The target is a G:T/U-mismatch repair DNA glycosylase from Mucilaginibacter.

Target sequence: MNPIHTPRPTIEWKAQLDDGSDFYTEEAIAESDKLIDNYLSALQVATNEYAMWKAIETAVKAFDQLNMDHDYFIETTEREDLAAYIQKAAEAAGLFYDGDVTEEWREEW

Starting antibody Fv, numbered sequentially along each chain: VH: QVQLKESGPGLVAPSQSLSITCTVSGFSITKYYANWVRQPPEKGLEWLGMIKRGGTKEYNSALKSRLSITKDNSKSQVFLKMNSLQTDDTARYYCAMWTFLMEGNYWGQGTLVTVSA VL: NIMMTQSPSSLAVSAGEKVTMSCKSSQSLRLSNINNSPLAWYQQKPGQSPKLLIYWASIRYSGVPDRFTGSGSGTDFTLTINSVQTEDLAVYYCHQWYSGSTFGGGTKLEIK

Predicted starting complex, target first:
């Protein structure tokens, strides 16, 4: 799997929090980074396209729960950035799909 | 106990429309892609189209102008309408359900539709 | 539509023999070098509905005996039955769900 050079959306969220935004919390960002780490690890060990889709499904469902736990802070901008990141990471692992890879499982973000 | 059951007219005159209902029991259809597939006598399977879990529809490009697929999640029903039938539309019509990853795959018994004057 | 071409159209073998059948797509069912494609194999016994045997080119569906093996990627796919049994009399179809859906023309397996 190639390194992913696209920055995580949590980098921008942290920058806004540090600049005084009360829209994000340290806890939500830290938990989001943990979910991204888990996703990247799952992609790295995936040996087939089915396993990559299962990694995507798991990540998307985990962000459903995280969003519910943290006052639905994932709104339009956050959603677009997160979905794009999930897709870019999948592309770096070799999965190419014409469409939003997250839409099949996204319920709460 | 999972069951998909197609209910259709049996016999249809040429140039008329076909309506078939697929009634599903034993699971929720909300997470499934609902498909219609037909099989003429002694021939292979031909996909007609589907309605995705979110309501987006895709059709076999050769038949698209004659097809309409809808569903009612609350009644666990999927509907096929096909216009302008001709004798070569005589086939067994199946409803089939599968998920995006094909982790669930269910077929009805099919219903025979004969197009004859 | 992606075209799916199966060969042979029919074959006859004795029980216990190994059978291999081919399915080819008119375009790649994926853009990567990674194995598994959205390609399925179905068995249709006389008078019955199709039943899923293999999905993602090589994964056996629940309850499918291990004598059924799927392989291939990209455009070229194979179903193998390692030791054919009399109940395997059927037509076998490949199916892509990468873009819309398309079934192959079928391979009819007869047992001598």
């Amino acid at each position: 799997m190639n390194p992913i050079h696209t920055p995580r959306p949590t980098i921008e969220w942290k920058a806004q929090l540090d600049d005084g935004s009360d829209f994000y919390t340290e806890e939500a960002i830290a938990e989001s980074d943990k979910l991204i780490d888990n996703y990247l690890s799952a992609l790295q060990v995936a040996t087939n396209e089915y396993a990559m889709w299962k990694a995507i499904e798991t990540a998307v469902k985990a962000f459903d729960q995280l969003n519910m736990d943290h006052d639905y802070f994932i709104e339009t901008t956050e959603r677009e950035d997160l979905a794009a990141y999930i897709q870019k990471a999948a592309e770096a692992a070799g999965l190419f799909y014409d469409g939003d890879v997250t839409e099949e499982w996204r319920e709460e973000w | 106990q999972v069951q998909l059951k197609e209910s259709g007219p049996g016999l249809v005159a040429p140039s008329q429309s076909l309506s078939i209902t697929c009634t599903v029991s034993g699971f929720s259809i909300t997470k499934y892609y609902a498909n219609w597939v037909r099989q003429p006598p002694e021939k292979g399977l031909e996909w007609l189209g589907m309605i995705k879990r979110g309501g987006t529809k895709e059709y076999n490009s050769a038949l698209k102008s004659r097809l309409s697929i809808t569903k009612d999640n609350s009644k666990s029903q999927v509907f096929l309408k096909m216009n302008s039938l001709q004798t070569d539309d005589t086939a067994r019509y199946y409803c089939a359900m599968w998920t995006f990853l094909m982790e669930g795959n269910y077929w009805g018994q099919g219903t025979l539709v004969t197009v004859s004057a | 539509n992606i075209m799916m071409t199966q060969s042979p159209s029919s074959l006859a073998v004795s029980a216990g023999e190994k059978v291999t059948m081919s399915c080819k797509s008119s375009q790649s069912l994926r853009l990567s070098n990674i194995n598994n494609s959205p390609l399925a194999w179905y068995q249709q016994k006389p008078g019955q509905s199709p039943k899923l045997l293999i999905y993602w080119a090589s994964i056996r569906y629940s309850g499918v005996p291990d004598r059924f093996t799927g392989s291939g990627s990209g455009t070229d796919f194979t179903l193998t039955i390692n030791s054919v049994q009399t109940e395997d009399l059927a037509v076998y179809y490949c199916h892509q769900w990468y873009s819309g859906s398309t079934f192959g023309g079928g391979t009819k397996l007869e047992i001598k």

All structures and outcomes here are computed predictions, not measurements, and real binding may differ.

## Trial 1: Light CDR-L2

Where we make the swap light W56F, predicted affinity falls steeply. The tryptophan rests against target E49, Y50 and W53. With phenylalanine, the antibody cannot be placed reliably, so there are no new contacts to explain the fall. The starting design remains the current lead.

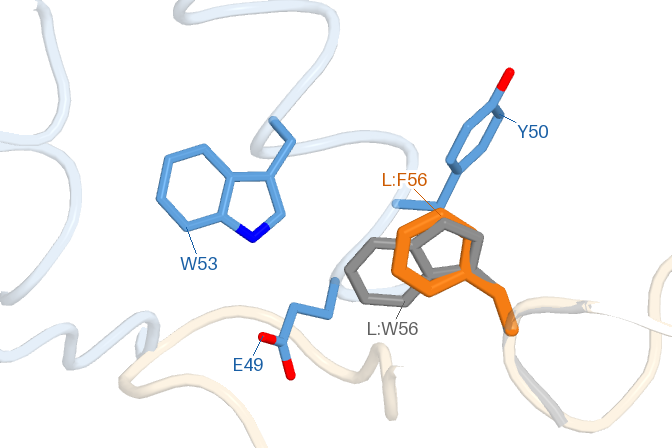
Light W56F is laid onto the earlier pose beside target E49, Y50 and W53, with the old side chain gray, the new orange and the target blue. Dashes in these pictures mark polar contacts in a single prediction; a bond that most other predictions lack is treated as absent in the text.

## Trial 2: Two light loops

Modelling light L31N+S32P+I34L+W56F suggests better binding. In CDR-L1, N31 reaches target E49 and L95 and hydrogen-bonds to the backbone of F96, a residue the leucine only grazed. Light L34 trades target N48 for G94 and L95, while light P32 makes no lasting contact.

Notice that light F56 now keeps the tryptophan's partners. The reshaped CDR-L1 may be what accommodates it, though we cannot credit any one swap. All four carry forward.

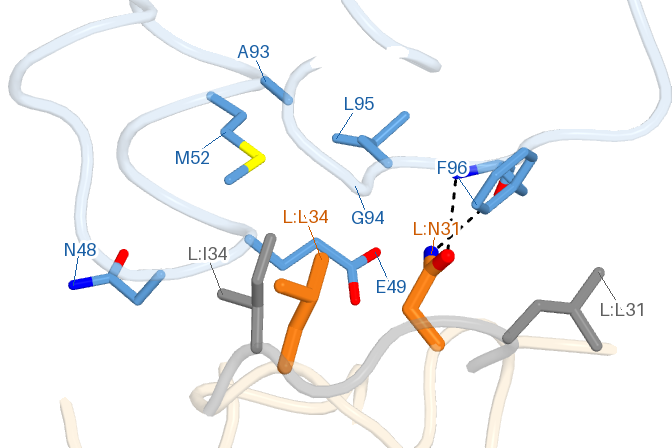
Light I34L+L31N is shown with target N48, E49, M52 and A93 through F96.

## Trial 3: Light position 30

We change the binder by light R30N, and what follows for predicted binding is severe impairment. This CDR-L1 arginine forms a salt bridge with target E49. Asparagine is shorter and neutral, and the variant finds no dependable placement, plausibly because that charge pair is gone. We keep the arginine.

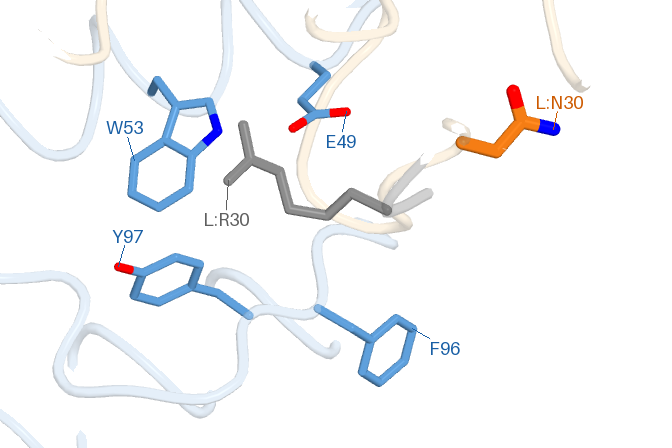
Light R30N is overlaid on the earlier pose near target E49, W53, F96 and Y97.

## Trial 4: Light position 38

The light P38R variant is predicted to bind more tightly than the current lead. Proline, late in CDR-L1, only brushes target E49, whereas arginine forms a salt bridge with it. Light N36 also shifts its hydrogen bond from target N48 to the E49 backbone. These gains apparently outweigh light F56 losing target W53, and we adopt the swap.

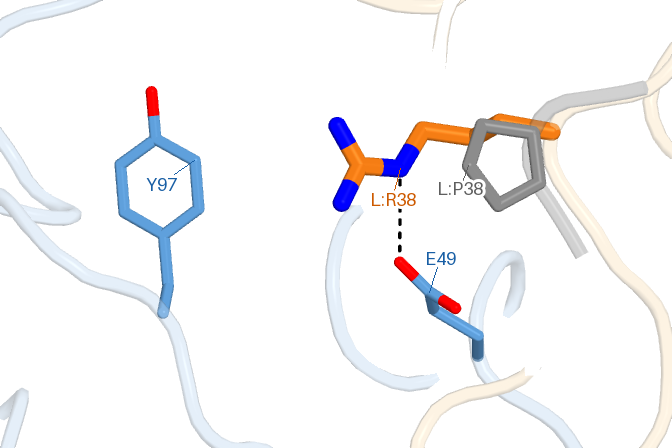
Light P38R is shown with target E49 and Y97.

## Trial 5: Swaps on both chains

With heavy Y33H+L101V and light L34W+N36Q, expected affinity drops sharply. Heavy H33 still hydrogen-bonds to target E104 but no longer lies against it, and the shorter heavy V101 loses target W105. Bulky light W34 leaves target E49 and L95 for A46 through N48, while light Q36 adds a bond to the target's Y50 backbone. Lost hydrophobic contact may be the cost, and we keep none of these.

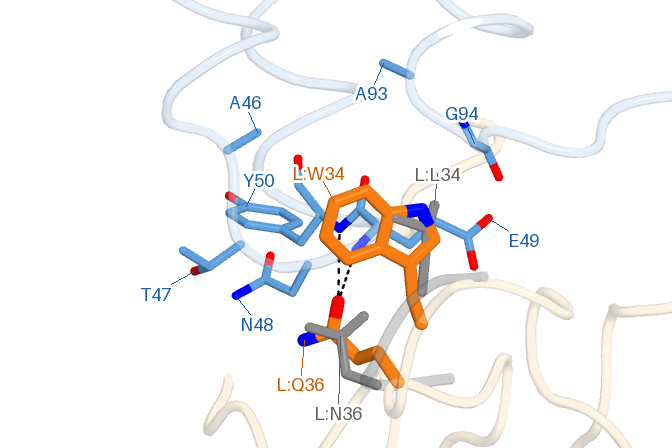
Light L34W+N36Q appears with target A46 through Y50, A93 and G94.

## Trial 6: Heavy CDR-H2

Modelling heavy G54R suggests essentially unchanged binding. Glycine has no stable contact, while arginine forms a salt bridge with target E103 and bonds to the target backbone at E103 and R106. It also approaches the positive charge of R106, which may cancel the benefit. The current lead stands.

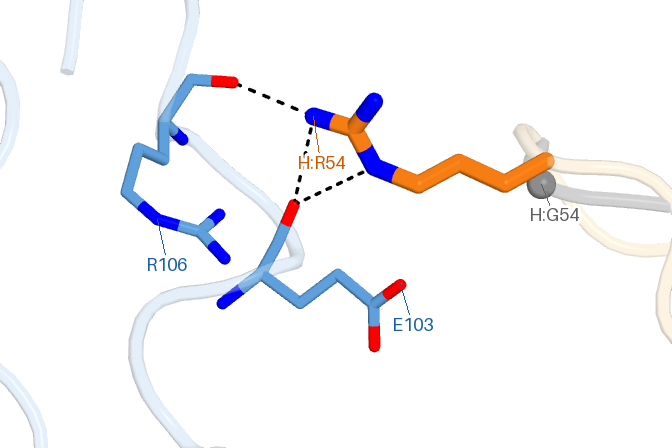
Heavy G54R is shown with target E103 and R106.

## Trial 7: Three loops

The swaps are heavy K31G+F100M and light R38F, and the predicted result is a major loss of binding. Heavy K31 only skims target E107, but heavy F100, in CDR-H3, nestles among target W53, Y97, E104 and W105, and light R38 pairs with target E49. No trustworthy complex emerges, so we can only suspect the loss of that ring and that salt bridge. We discard the set.

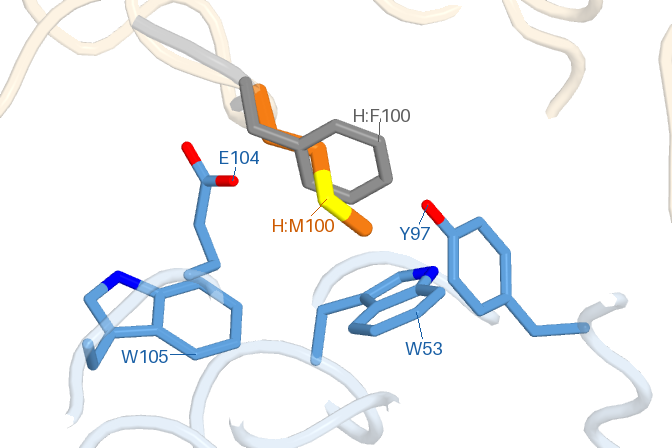
Heavy F100M is shown with target W53, Y97, E104 and W105.

## Trial 8: Each chain's first loop

The variant with heavy K31R and light N33I is expected to bind less tightly than the current lead. Heavy R31 turns a glancing contact with target E107 into a salt bridge. Light I33 grazes target G94 and F96, where asparagine had no regular partner. These contacts do not explain the decline, and neither swap is kept.

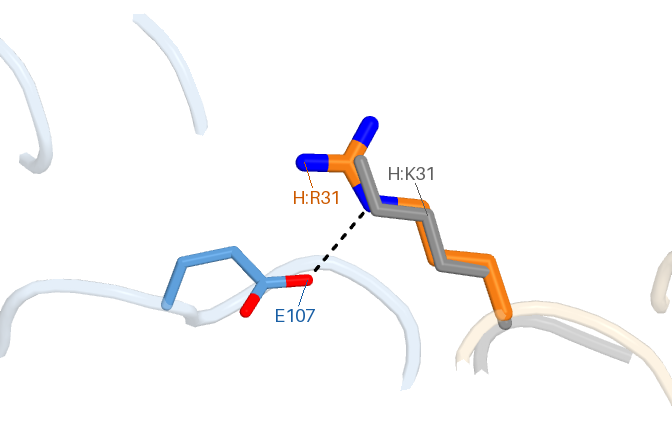
Heavy K31R is shown beside target E107.

## Trial 9: Heavy 33 and light 35

Where we make heavy Y33R and light N35S, predicted affinity climbs. The tyrosine hydrogen-bonds to target E104, but arginine answers that acid with a salt bridge and also bonds to target Y97. Light S35 preserves the backbone-to-backbone bond with target E49 and adds a hydrogen bond to the T47 backbone. Either swap could be responsible, and both join the current lead.

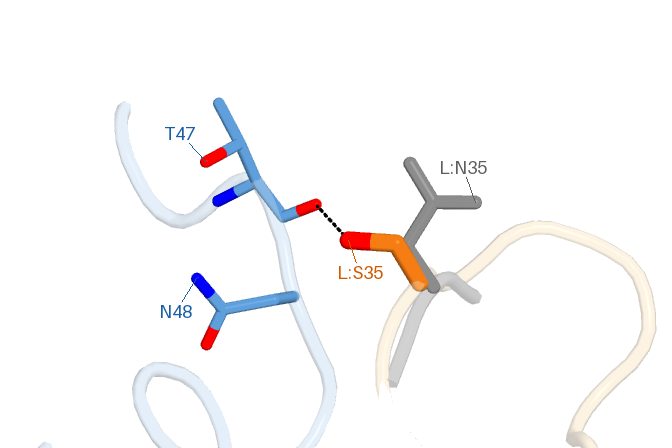
Light N35S is shown with target T47 and N48.

## Trial 10: Each chain's second loop

Modelling heavy G54D with light F56L suggests much poorer binding. Heavy D54 gains a hydrogen bond to target E103 but sets one acid beside another. Light L56 holds only target Y50, where the ring also covered E49 and W53. Repulsion and lost surface probably both contribute, so the current lead stays.

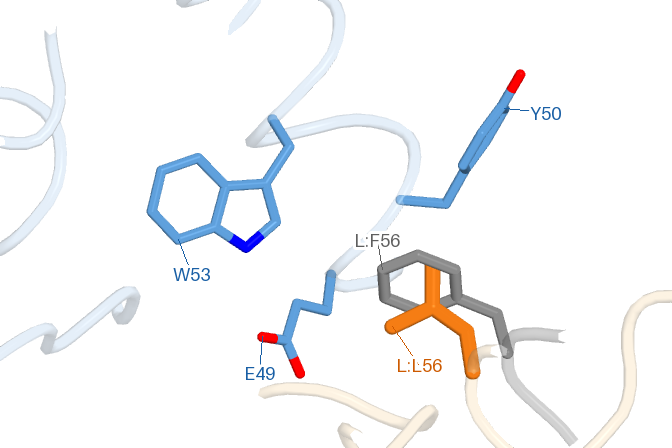
Light F56L is shown with target E49, Y50 and W53.

## Trial 11: CDR-H3 and CDR-L1

We introduce heavy E103D and light S35N+N36Q, and computed binding is impaired. The heavy glutamate hydrogen-bonds to target Y50 and pairs with target K54. Aspartate, one carbon shorter, loses both yet stays near the like charge of target E57, so reach seems to matter. The light swaps also give up bonds to the target backbone at T47 and E49. Nothing carries forward.

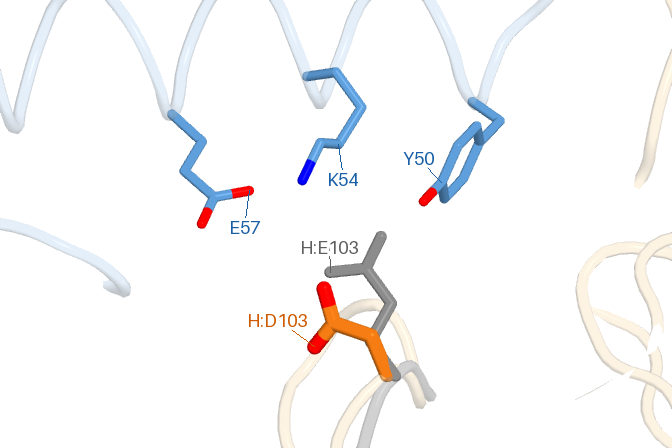
Heavy E103D is shown with target Y50, K54 and E57.

## Trial 12: Four loops

The variant with heavy R33T+F100L and light R38T+I59K is predicted to bind far less tightly than the current lead. The threonines forfeit the salt bridges to target E104 and E49, and heavy L100 no longer reaches target W105. Light K59 still lies against target Y50. The missing charge pairs are likely contributors, and we drop the set.

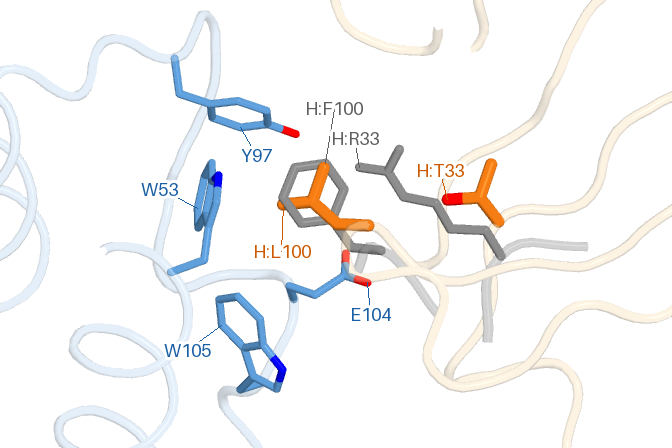
Heavy F100L+R33T appears with target W53, Y97, E104 and W105.

## Trial 13: Heavy 101 and CDR-L1

With heavy L101F and light N31M+P32F+N36A, expected affinity plunges. In the current lead, heavy L101 fits against target Y50, W53 and W105, light P32 skims target G94 and F96, and the two asparagines hydrogen-bond to target E49, Y50 and F96 between them. The variant cannot be positioned with confidence, so crowding and lost hydrogen bonds are only guesses. We keep the current lead.

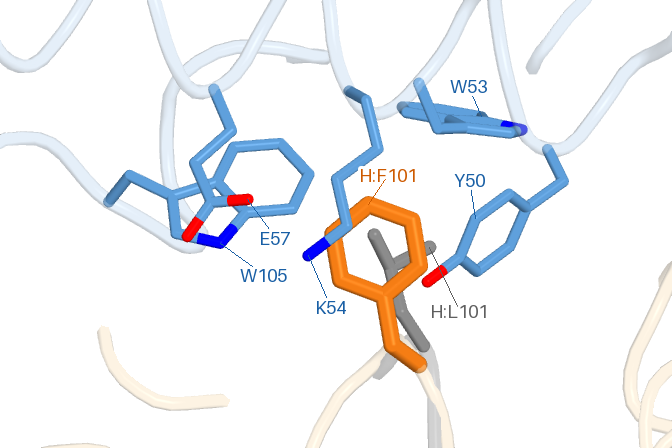
Heavy L101F is shown with target Y50, W53, K54, E57 and W105.

## Trial 14: Loops and framework

Modelling heavy R53K with light S35D+Y55L suggests poorer binding. Heavy K53 keeps the salt bridge to target E107 but loses arginine's close fit against E104 and W105. Light D35 loses the bonds to the target backbone at T47 and E49, and framework residue light L55 scarcely reaches target Y50, which the tyrosine leaned on. The cost may be shared among them, and none is kept.

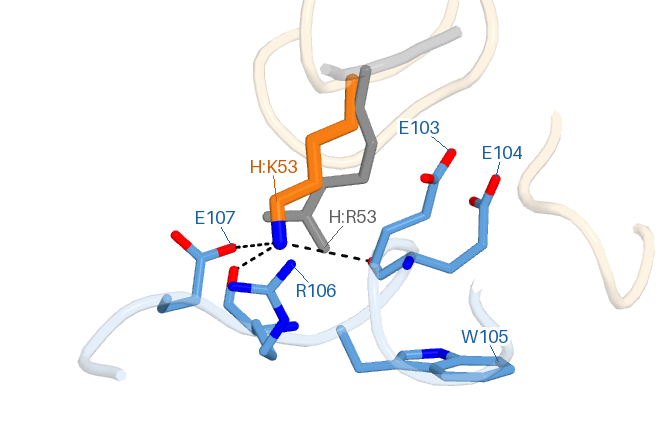
Heavy R53K is shown with target E103 through E107.

## Trial 15: CDR-H2 and light 32

We change the binder by heavy G54R+K57I and light P32S, and predicted binding is enhanced. Restoring light S32 gives a hydrogen bond to the target's G94 backbone and firmer contact with G94 and F96. Heavy R54 lies against target E103 and bonds to the R106 backbone, while heavy 57 has no lasting contact before or after. Since heavy G54R alone was neutral earlier, the serine is a tempting explanation, but it is not isolated. All three carry forward.

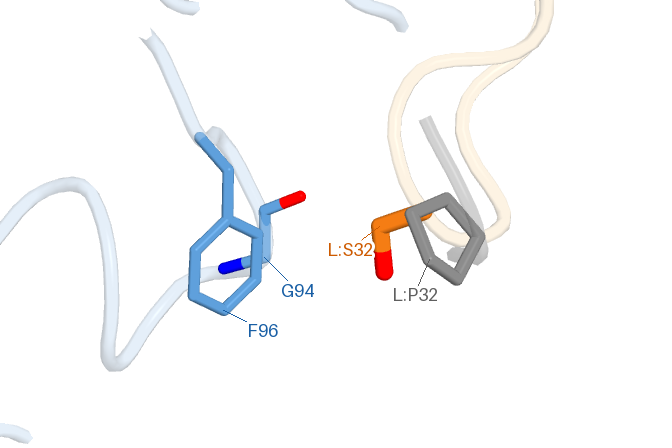
Light P32S is shown with target G94 and F96.

## Trial 16: Heavy 33 and CDR-L1

The variant with heavy R33H and light L34I+S35T+S37D is expected to bind far less tightly than the current lead. Heavy H33 reduces the salt bridge with target E104 to a hydrogen bond and loses target Y97. Light I34 lets go of target L95, light T35 loses the backbone bond to target E49, and light D37 gives up a faint contact there. Both chains appear to loosen, and we leave these swaps behind.

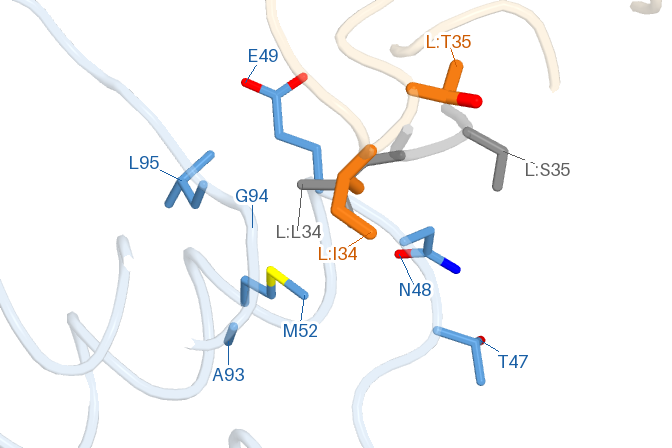
Light L34I+S35T appears with target T47 through E49, M52 and A93 through L95.

## What the target wants

The best design is the one from trial 15, with a confidently modelled interface and far better predicted binding than the start. It carries heavy Y33R+G54R+K57I and light L31N+I34L+N35S+P38R+W56F.

Final sequence: VH: QVQLKESGPGLVAPSQSLSITCTVSGFSITKYRANWVRQPPEKGLEWLGMIKRRGTIEYNSALKSRLSITKDNSKSQVFLKMNSLQTDDTARYYCAMWTFLMEGNYWGQGTLVTVSA VL: NIMMTQSPSSLAVSAGEKVTMSCKSSQSLRNSNLSNSRLAWYQQKPGQSPKLLIYFASIRYSGVPDRFTGSGSGTDFTLTINSVQTEDLAVYYCHQWYSGSTFGGGTKLEIK

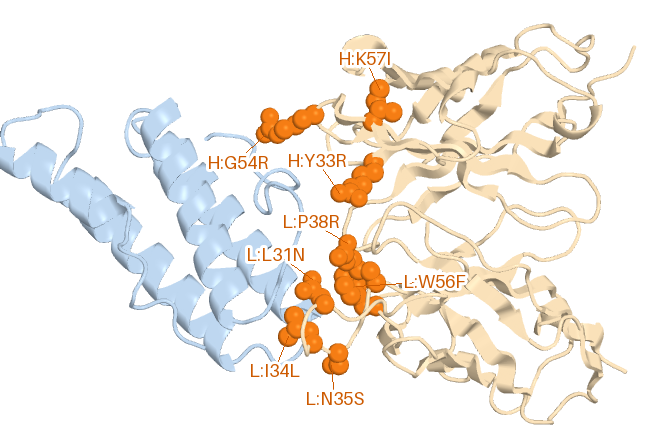
The whole final complex shows the target in pale blue and the binder in pale orange, with side chains that differ from the start as orange spheres.

The predictions favor long, positive side chains facing the target's acids: arginines at light 30 and 38 for E49, at heavy 33 for E104, and at heavy 53 for E107. Heavy 103 appears to need a glutamate long enough to reach target Y50 and K54.

Against the target's aromatic patch of Y50, W53, Y97 and W105, they favor rings at heavy 100, light 55 and light 56, with leucine at heavy 101. In CDR-L1, they favor leucine at 34 against target M52 and L95, flanked by compact polar residues at 31, 32, 35 and 36 that can bond to the target's backbone.

They disfavor removing those arginines, shortening the hydrophobic side chains to valine or replacing the rings with leucine, and placing acids near target E49 or E103. Much of this is inferred from grouped swaps, and an extra salt bridge does not by itself guarantee better predicted binding.